Q: The target is a glutaredoxin domain-containing protein from Saccharomycetales: MASVTYLKKAQAYIDNNQYFAISKSWCPDCHYLVAILKKYGVLNKFEILELDKLKDQKEAFELEKAFTQLSGRKWVPTIWANGKYFGTEQDLKKYESLDQTEEIFKKNGLL

The starting nanobody, numbered sequentially along its chain, is: EVQLVESGGGVVQPGGSLRLSCAASGFTFSSHTLYWYRQAAGIERELIAAINWRGYAGYVDSVKGRFTISRDNSENTMYLQMNSLRAEDTGLYYCATLDPRPSRDDIEYWGQGTLVTVSS

In silico complex, binder last:
């Protein structure tokens, strides 16, 4: 259960960045996300917040709770596009296996 | 039934090396992200390394460059190579995993742990 203060801060990250993700620097699934974004030449369009690298870890804990409430799942990486929930690395895995990633990125304005 | 069994712990001097193994059964090993955690006396378990289905690995800063996680899907076994061991690496080492369901993100399955003691 996240405070109103941190819900507003988390929502601001999502609203102020056309393509946004939360991440942790140790997370291999986050490394997969970065690899896919590089593959399609769109990594530079993303704001990626590494929660474990924030200076204030009490704040990071509260922010993670807020992002969890907004997405419905405690997970890194979690991706928002155009202010709306997009998915996780599991969605990208599926899109890659079905050869749908380019189409989906085009629909979201990434390509 | 999911089972995770750690082995390879022991007593080593500072600067020494150990290789831990985690034998897994009861699930589709190749599709799961696998984790190493450690627990020093009197503190909570801490994540130290993880490896996903594609073999991408990640490490916390305290072990990066010294520890290497790997997996052998043909043997359903994960490994942790620990080099340049320090006294603060002493603790119980656990392998762990979770069912990769979209609505779950907490560790669901733990091994029993293997003890690593680094002492002079």
């Amino acid at each position: 259960m996240a405070s109103v203060t941190y819900l507003k801060k988390a929502q601001a990250y999502i609203d102020n960045n056309q393509y946004f993700a939360i991440s942790k620097s140790w997370c291999p699934d986050c490394h997969y996300l970065v690899a896919i974004l590089k593959k399609y030449g769109v990594l530079n369009k993303f704001e990626i917040l590494e929660l474990d690298k924030l200076k204030d870890q009490k704040e990071a804990f509260e922010l993670e709770k807020a992002f969890t409430q907004l997405s419905g799942r405690k997970w890194v990486p979690t991706i928002w596009a155009n202010g709306k929930y997009f998915g996780t690395e599991q969605d990208l895995k599926k899109y890659e296996s079905l050869d749908q990633t380019e189409e989906i990125f085009k629909k979201n304005g990434l390509l | 039934e999911v089972q995770l069994v750690e082995s390879g712990g022991g007593v080593v001097q500072p600067g020494g090396s150990l290789r831990l193994s985690c034998a897994a059964s009861g699930f589709t090993f190749s599709s799961h992200t696998l984790y190493w955690y450690r627990q020093a006396a009197g503190i909570e378990r801490e994540l130290i390394a993880a490896i996903n289905w594609r073999g991408y690995a990640g490490y916390v800063d305290s072990v990066k460059g010294r520890f290497t996680i790997s997996r052998d899907n043909s043997e359903n076994t994960m490994y942790l190579q620990m080099n340049s061991l320090r006294a603060e690496d002493t603790g119980l080492y656990y392998c762990a995993t979770l069912d990769p369901r979209p609505s779950r993100d907490d560790i669901e399955y733990w091994g029993q742990g293997t003890l690593v003691t680094v002492s002079s």

A: All structures and binding outcomes here come from computational prediction, and none is measured experimentally.

Q: In the binder's CDR2, Ala50 rests on target Pro28, and Gly58 grazes target Trp26, Pro28 and His31. What happens with Ala50 to Leu and Gly58 to Glu?

A: Predicted affinity falls sharply, and no reliable complex emerges. There may be too little room near target Pro28 for one or both larger side chains.

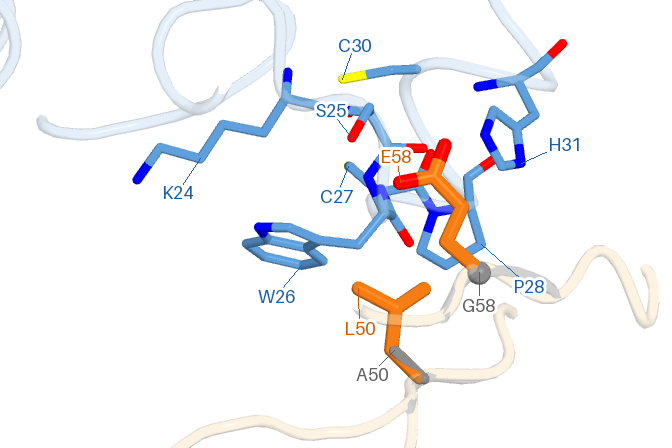
Ala50 to Leu and Gly58 to Glu on the earlier pose, with old side chains gray, new ones orange, and target residues, including Trp26, Pro28 and His31, blue. These views use one predicted model apiece and draw its polar contacts as dashes; some don't hold up in repeat predictions, and the text doesn't count them.

Q: Binder Trp53 lies against target Tyr32 and Lys93, while Arg101 in CDR3 makes a backbone hydrogen bond to target Arg73. What if both become Ser?

A: Computed binding goes far down. With no dependable pose, the cause is unclear, though removing the large ring without a substitute may leave target Tyr32 uncovered.

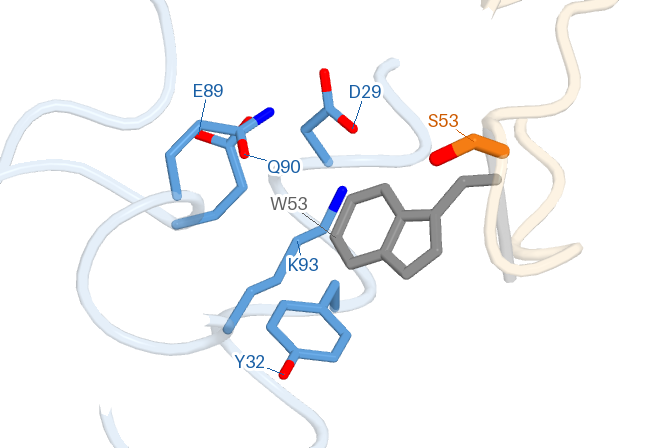
Trp53 to Ser, near target Tyr32 and Lys93.

Q: How about Arg101 to Glu, with Ser103 to Met, where the serine only brushes target Arg73?

A: Predicted binding is about the same, so the starting design remains the current lead. Glu101 has no lasting contact, while Met103 settles against target Arg73, Trp75 and Gln90. A loss and a gain may cancel.

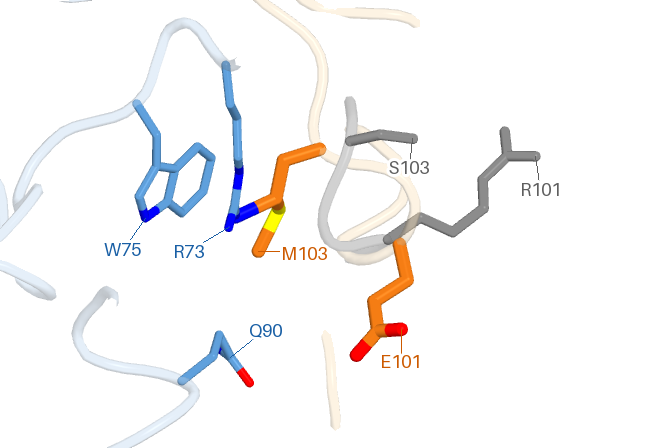
Arg101 to Glu and Ser103 to Met, with target Arg73, Trp75 and Gln90.

Q: Binder Asn52 sits on target Pro28, hydrogen bonding to its backbone and to target Asp29. Binder Tyr59 skims target Trp26. What of Asn52 to Ser with Tyr59 to Asn?

A: This variant is expected to be a much weaker binder, and its placement is uncertain. Serine may be too short to reproduce the amide's bonds, although losing Tyr59 could also matter.

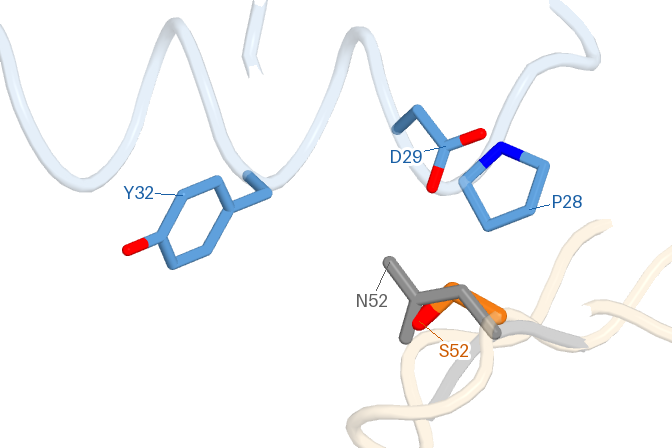
Asn52 to Ser on the earlier pose, beside target Pro28 and Asp29.

Q: Binder Arg54 hardly reaches target Tyr32, which binder Trp53 covers. What do Trp53 to Ser and Arg54 to Leu do together?

A: Predicted affinity rises greatly, making this the current lead. Leu54 takes over the packing against target Tyr32 and Lys93, while Ser53 just grazes that lysine. Leucine plausibly suits the aromatic ring and the lysine's hydrocarbon stem, and removing arginine may ease charge repulsion.

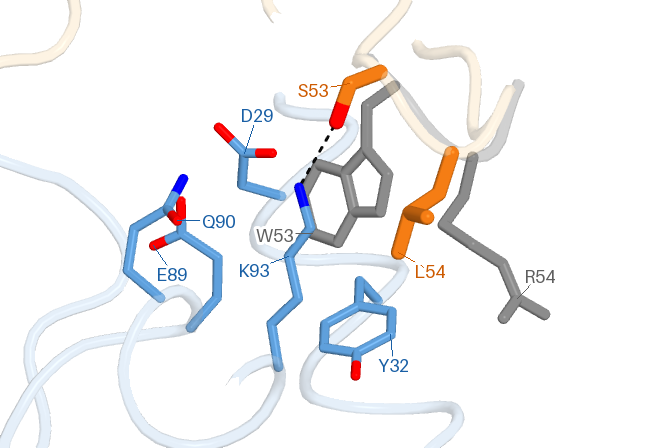
Trp53 to Ser and Arg54 to Leu, near target Tyr32 and Lys93.

Q: Binder Tyr56 spans target Pro28, His31, Tyr32 and Ala35, and binder Arg104 lightly touches target Arg73 and Trp75. What about Tyr56 to Ile and Arg104 to Tyr?

A: Predicted binding is weaker than the current lead's. Ile56 keeps target Pro28 and Tyr32 but loses His31 and Ala35, and Tyr104 finds no stable partner. Isoleucine probably cannot cover this helix as a broad ring does.

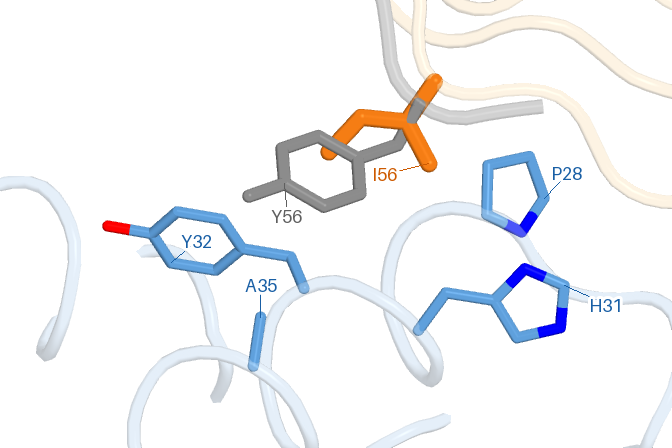
Tyr56 to Ile, with target Pro28, His31, Tyr32 and Ala35.

Q: Binder Asp105 leans on target Lys74 and hydrogen bonds to its backbone. How does Asp105 to Tyr fare alongside Tyr56 to Leu?

A: The pair is expected to hurt badly, and yields no convincing pose. Losing the ring at 56, the carboxylate at 105, or both could be responsible.

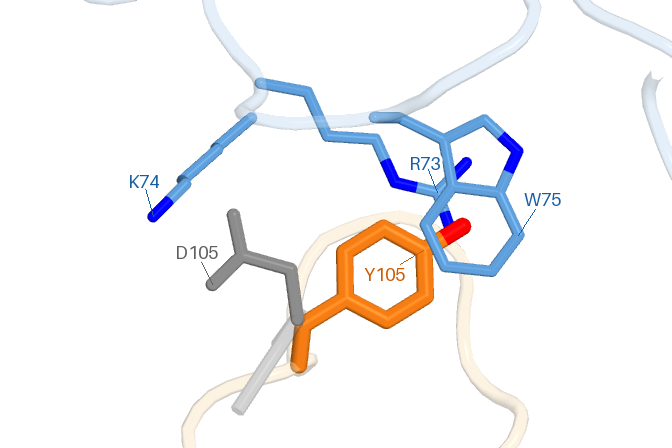
Asp105 to Tyr on the earlier pose, near target Arg73, Lys74 and Trp75.

Q: Binder Leu54 covers target Tyr32 and Lys93, and binder Pro100 scarcely meets target Arg73. What if each becomes Trp?

A: Computed binding drops steeply. Trp54 keeps both contacts and adds target Glu89, while Trp100 makes no consistent contact. The contacts don't explain the drop, though replacing proline might alter CDR3's shape.

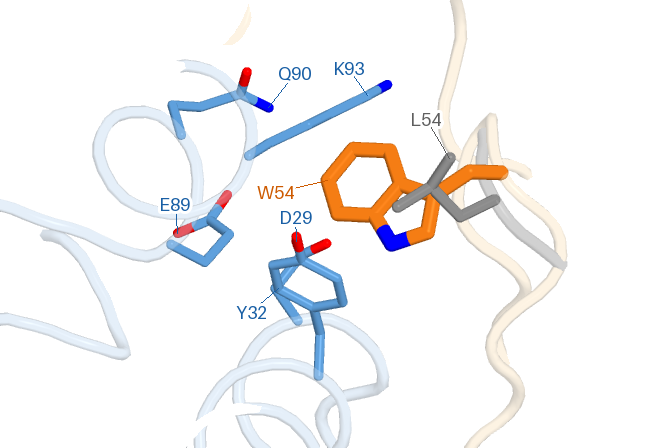
Leu54 to Trp, with target Tyr32, Glu89 and Lys93.

Q: Binder Asn52 still meets target Pro28 and Asp29, and binder Tyr59 skims target Trp26. What about Asn52 to Val and Tyr59 to Lys?

A: Predicted binding is far weaker, with no trustworthy complex. Valine's side chain cannot hydrogen bond to target Asp29, a plausible cause, but both variants at 52 also replace Tyr59.

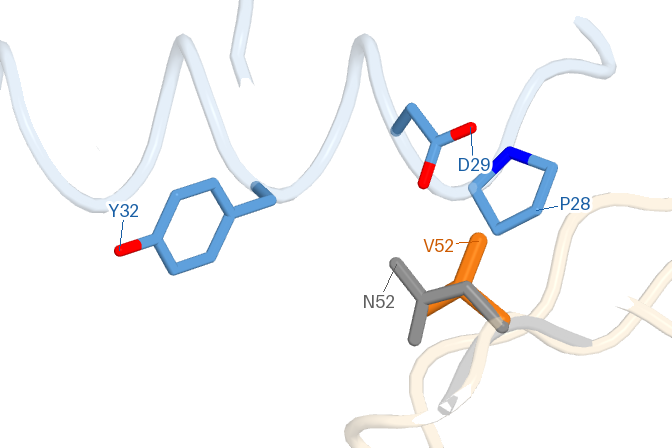
Asn52 to Val on the earlier pose, beside target Pro28 and Asp29.

Q: Binder Ala57 makes a backbone hydrogen bond to target His31, next to the lightly touching Gly58. What follows from Ala57 to Val and Gly58 to Tyr?

A: Predicted affinity falls a long way. The backbone bond survives, Tyr58 presses on target Trp26 and His31, and binder Thr33 gains contacts with target Pro28 and Asp29. However, binder Asp61 loses its salt bridge to target Lys53, suggesting that the added bulk shifts the binder.

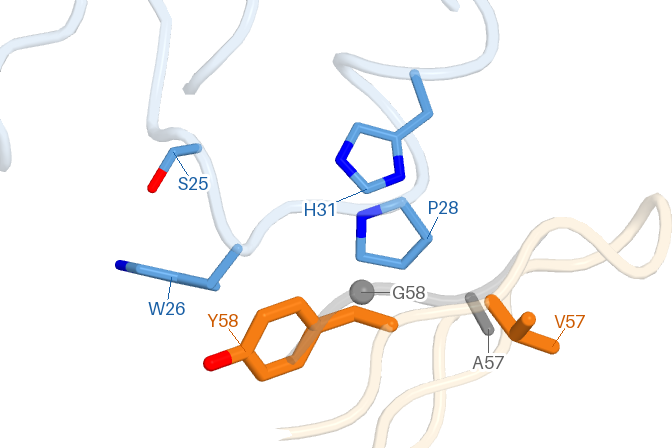
Ala57 to Val and Gly58 to Tyr, near target Trp26, Pro28 and His31.

Q: Suppose binder Ala50, on target Pro28, and binder Ala57, bonded to target His31, both become Leu?

A: A much weaker binder is expected, with no clear pose. Both variants containing Leu50 fare poorly, which fits a tight space at target Pro28, though neither isolates that substitution.

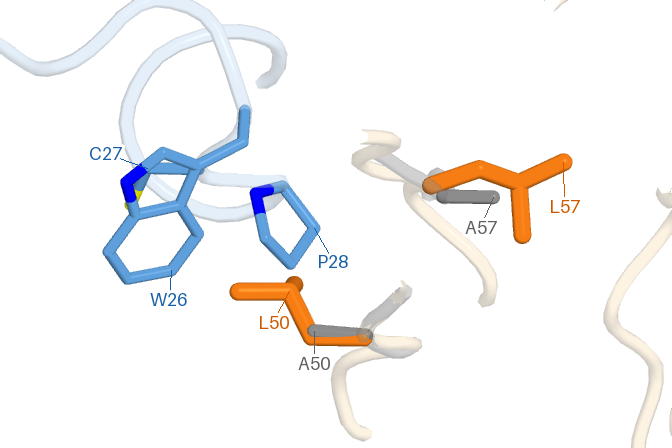
Ala50 to Leu and Ala57 to Leu on the earlier pose, by target Trp26, Cys27 and Pro28.

Q: What about Leu54 to Asp, at target Tyr32 and Lys93, with Asp105 to Phe, at target Lys74?

A: Computed binding goes down heavily, and the binder cannot be placed reliably. Putting charge into a packing site while stripping it from a hydrogen bonding site may suit neither.

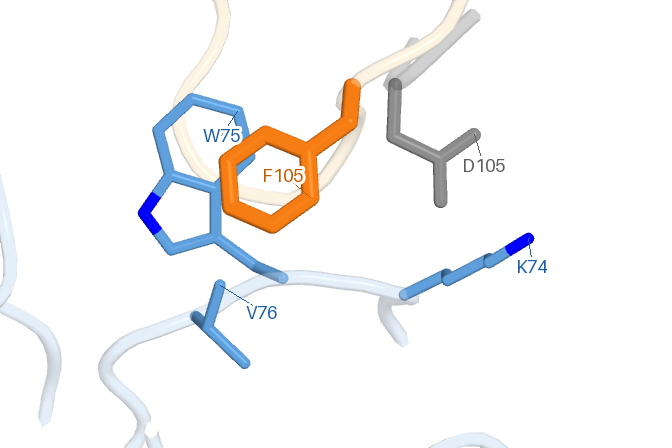
Asp105 to Phe on the earlier pose, near target Lys74, Trp75 and Val76.

Q: And Tyr56 to Gln with Gly58 to Phe, where the tyrosine covers the target helix and the glycine grazes target Trp26, Pro28 and His31?

A: These are expected to hurt severely. No dependable pose results, but a ring at 58 probably crowds the surface without replacing the one lost at 56.

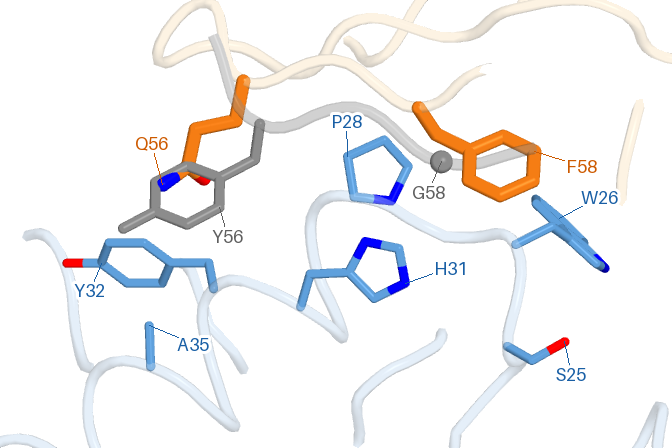
Tyr56 to Gln and Gly58 to Phe, with target Trp26, Pro28, His31 and Tyr32.

Q: Tyr35 in CDR1 brushes target Trp26, and Ile51 in CDR2 brushes target Pro28. What do Tyr35 to Asn and Ile51 to Gln do?

A: Predicted affinity falls. Asn35 has no persistent contact, and Gln51 still only brushes target Pro28. Such small contact changes explain little, so perhaps the original residues support the binder's own fold.

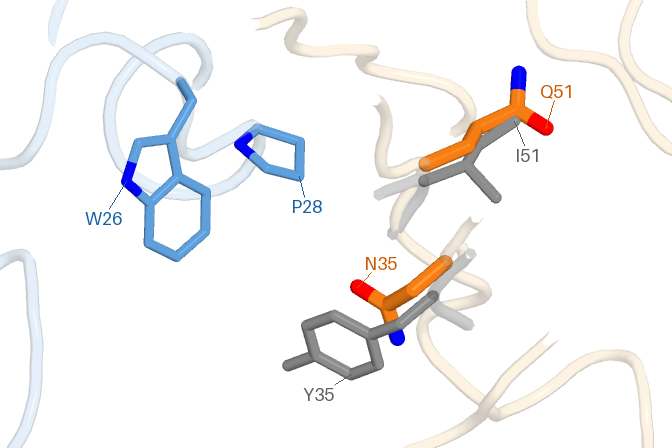
Tyr35 to Asn and Ile51 to Gln, near target Trp26 and Pro28.

Q: Binder Leu98 has no regular target contact, and binder Arg104 grazes target Arg73 and Trp75. How do Leu98 to Arg and Arg104 to Tyr fare?

A: Predicted binding is stronger, and this variant becomes the current lead. Arg98 lies against target Trp75. Tyr104 hydrogen bonds to target Lys24 and Glu64 and nestles among target Trp26, Lys74, Trp75 and Val76, while binder Asp105 gains a salt bridge to target Lys74. Tyr104 makes no such contacts in the Ile56 variant, so its fit may depend on Arg98, Tyr56 or both.

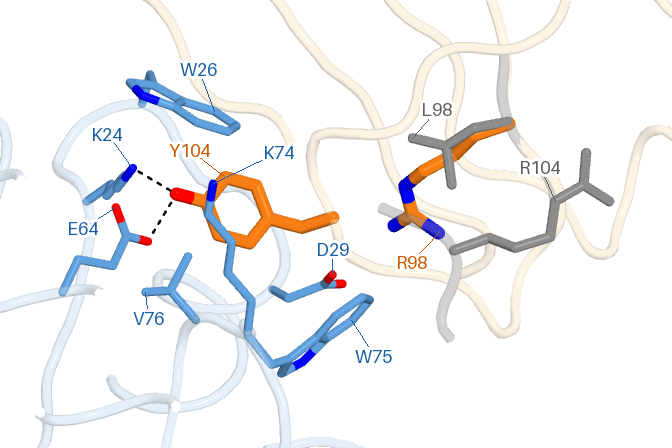
Leu98 to Arg and Arg104 to Tyr, with the old binder laid onto the new pose, near target Lys24, Trp26, Glu64 and Trp75.

Q: Binder Arg101 now only skims target Arg73, and binder Pro102 skims target Arg73 and Trp75. What about Arg101 to Gln and Pro102 to Arg?

A: Computed binding goes up, and both substitutions are kept. The same faint contacts remain, so they don't account for the gain.

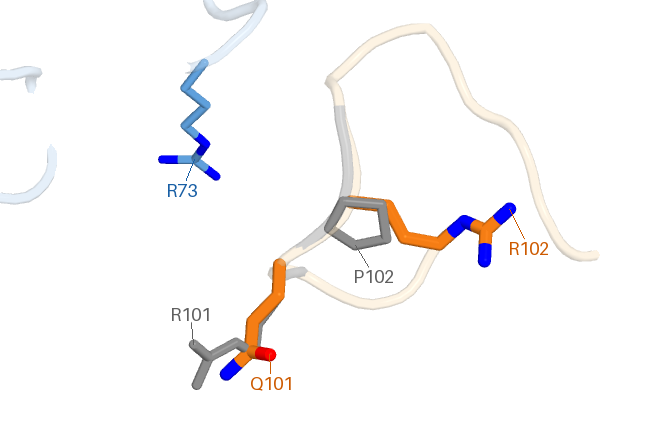
Arg101 to Gln and Pro102 to Arg, beside target Arg73.

Q: Which variant ranks best overall?

A: The current lead, with Ser53, Leu54, Arg98, Gln101, Arg102 and Tyr104, has far stronger predicted binding than the start and a confidently modelled interface. Its sequence is: EVQLVESGGGVVQPGGSLRLSCAASGFTFSSHTLYWYRQAAGIERELIAAINSLGYAGYVDSVKGRFTISRDNSENTMYLQMNSLRAEDTGLYYCATRDPQRSYDDIEYWGQGTLVTVSS

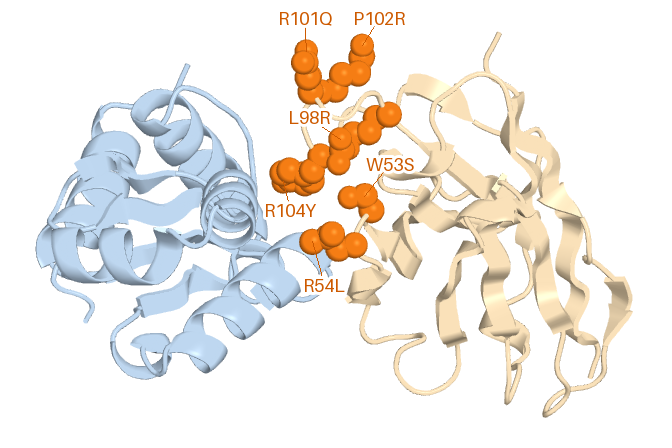
The whole final complex, with the target pale blue, the binder pale orange and side chains that differ from the start as orange spheres.

Q: What does this target want from a binder?

A: In CDR2, the predictions favor small residues at 50, 57 and 58 near target Pro28 and His31, an amide at 52 for target Asp29, tyrosine at 56 across the helix, and Leu54, paired with Ser53, against target Tyr32 and Lys93. In the framework, Leu47 rests on target Trp26 and Asp61 pairs with target Lys53.

In CDR3, they favor Arg98 on target Trp75 together with Tyr104, whose ring and hydroxyl suit the partly nonpolar, partly charged site around target Trp26, Lys24 and Glu64. Binder Ser103 and the acidic Asp105 hold target Lys74.

Because the substitutions come in pairs, individual effects remain inferences, but the predictions argue against bulk at 50, 57 or 58, losing Asn52 or the Tyr56 ring, charge at 54, and aromatics at 105.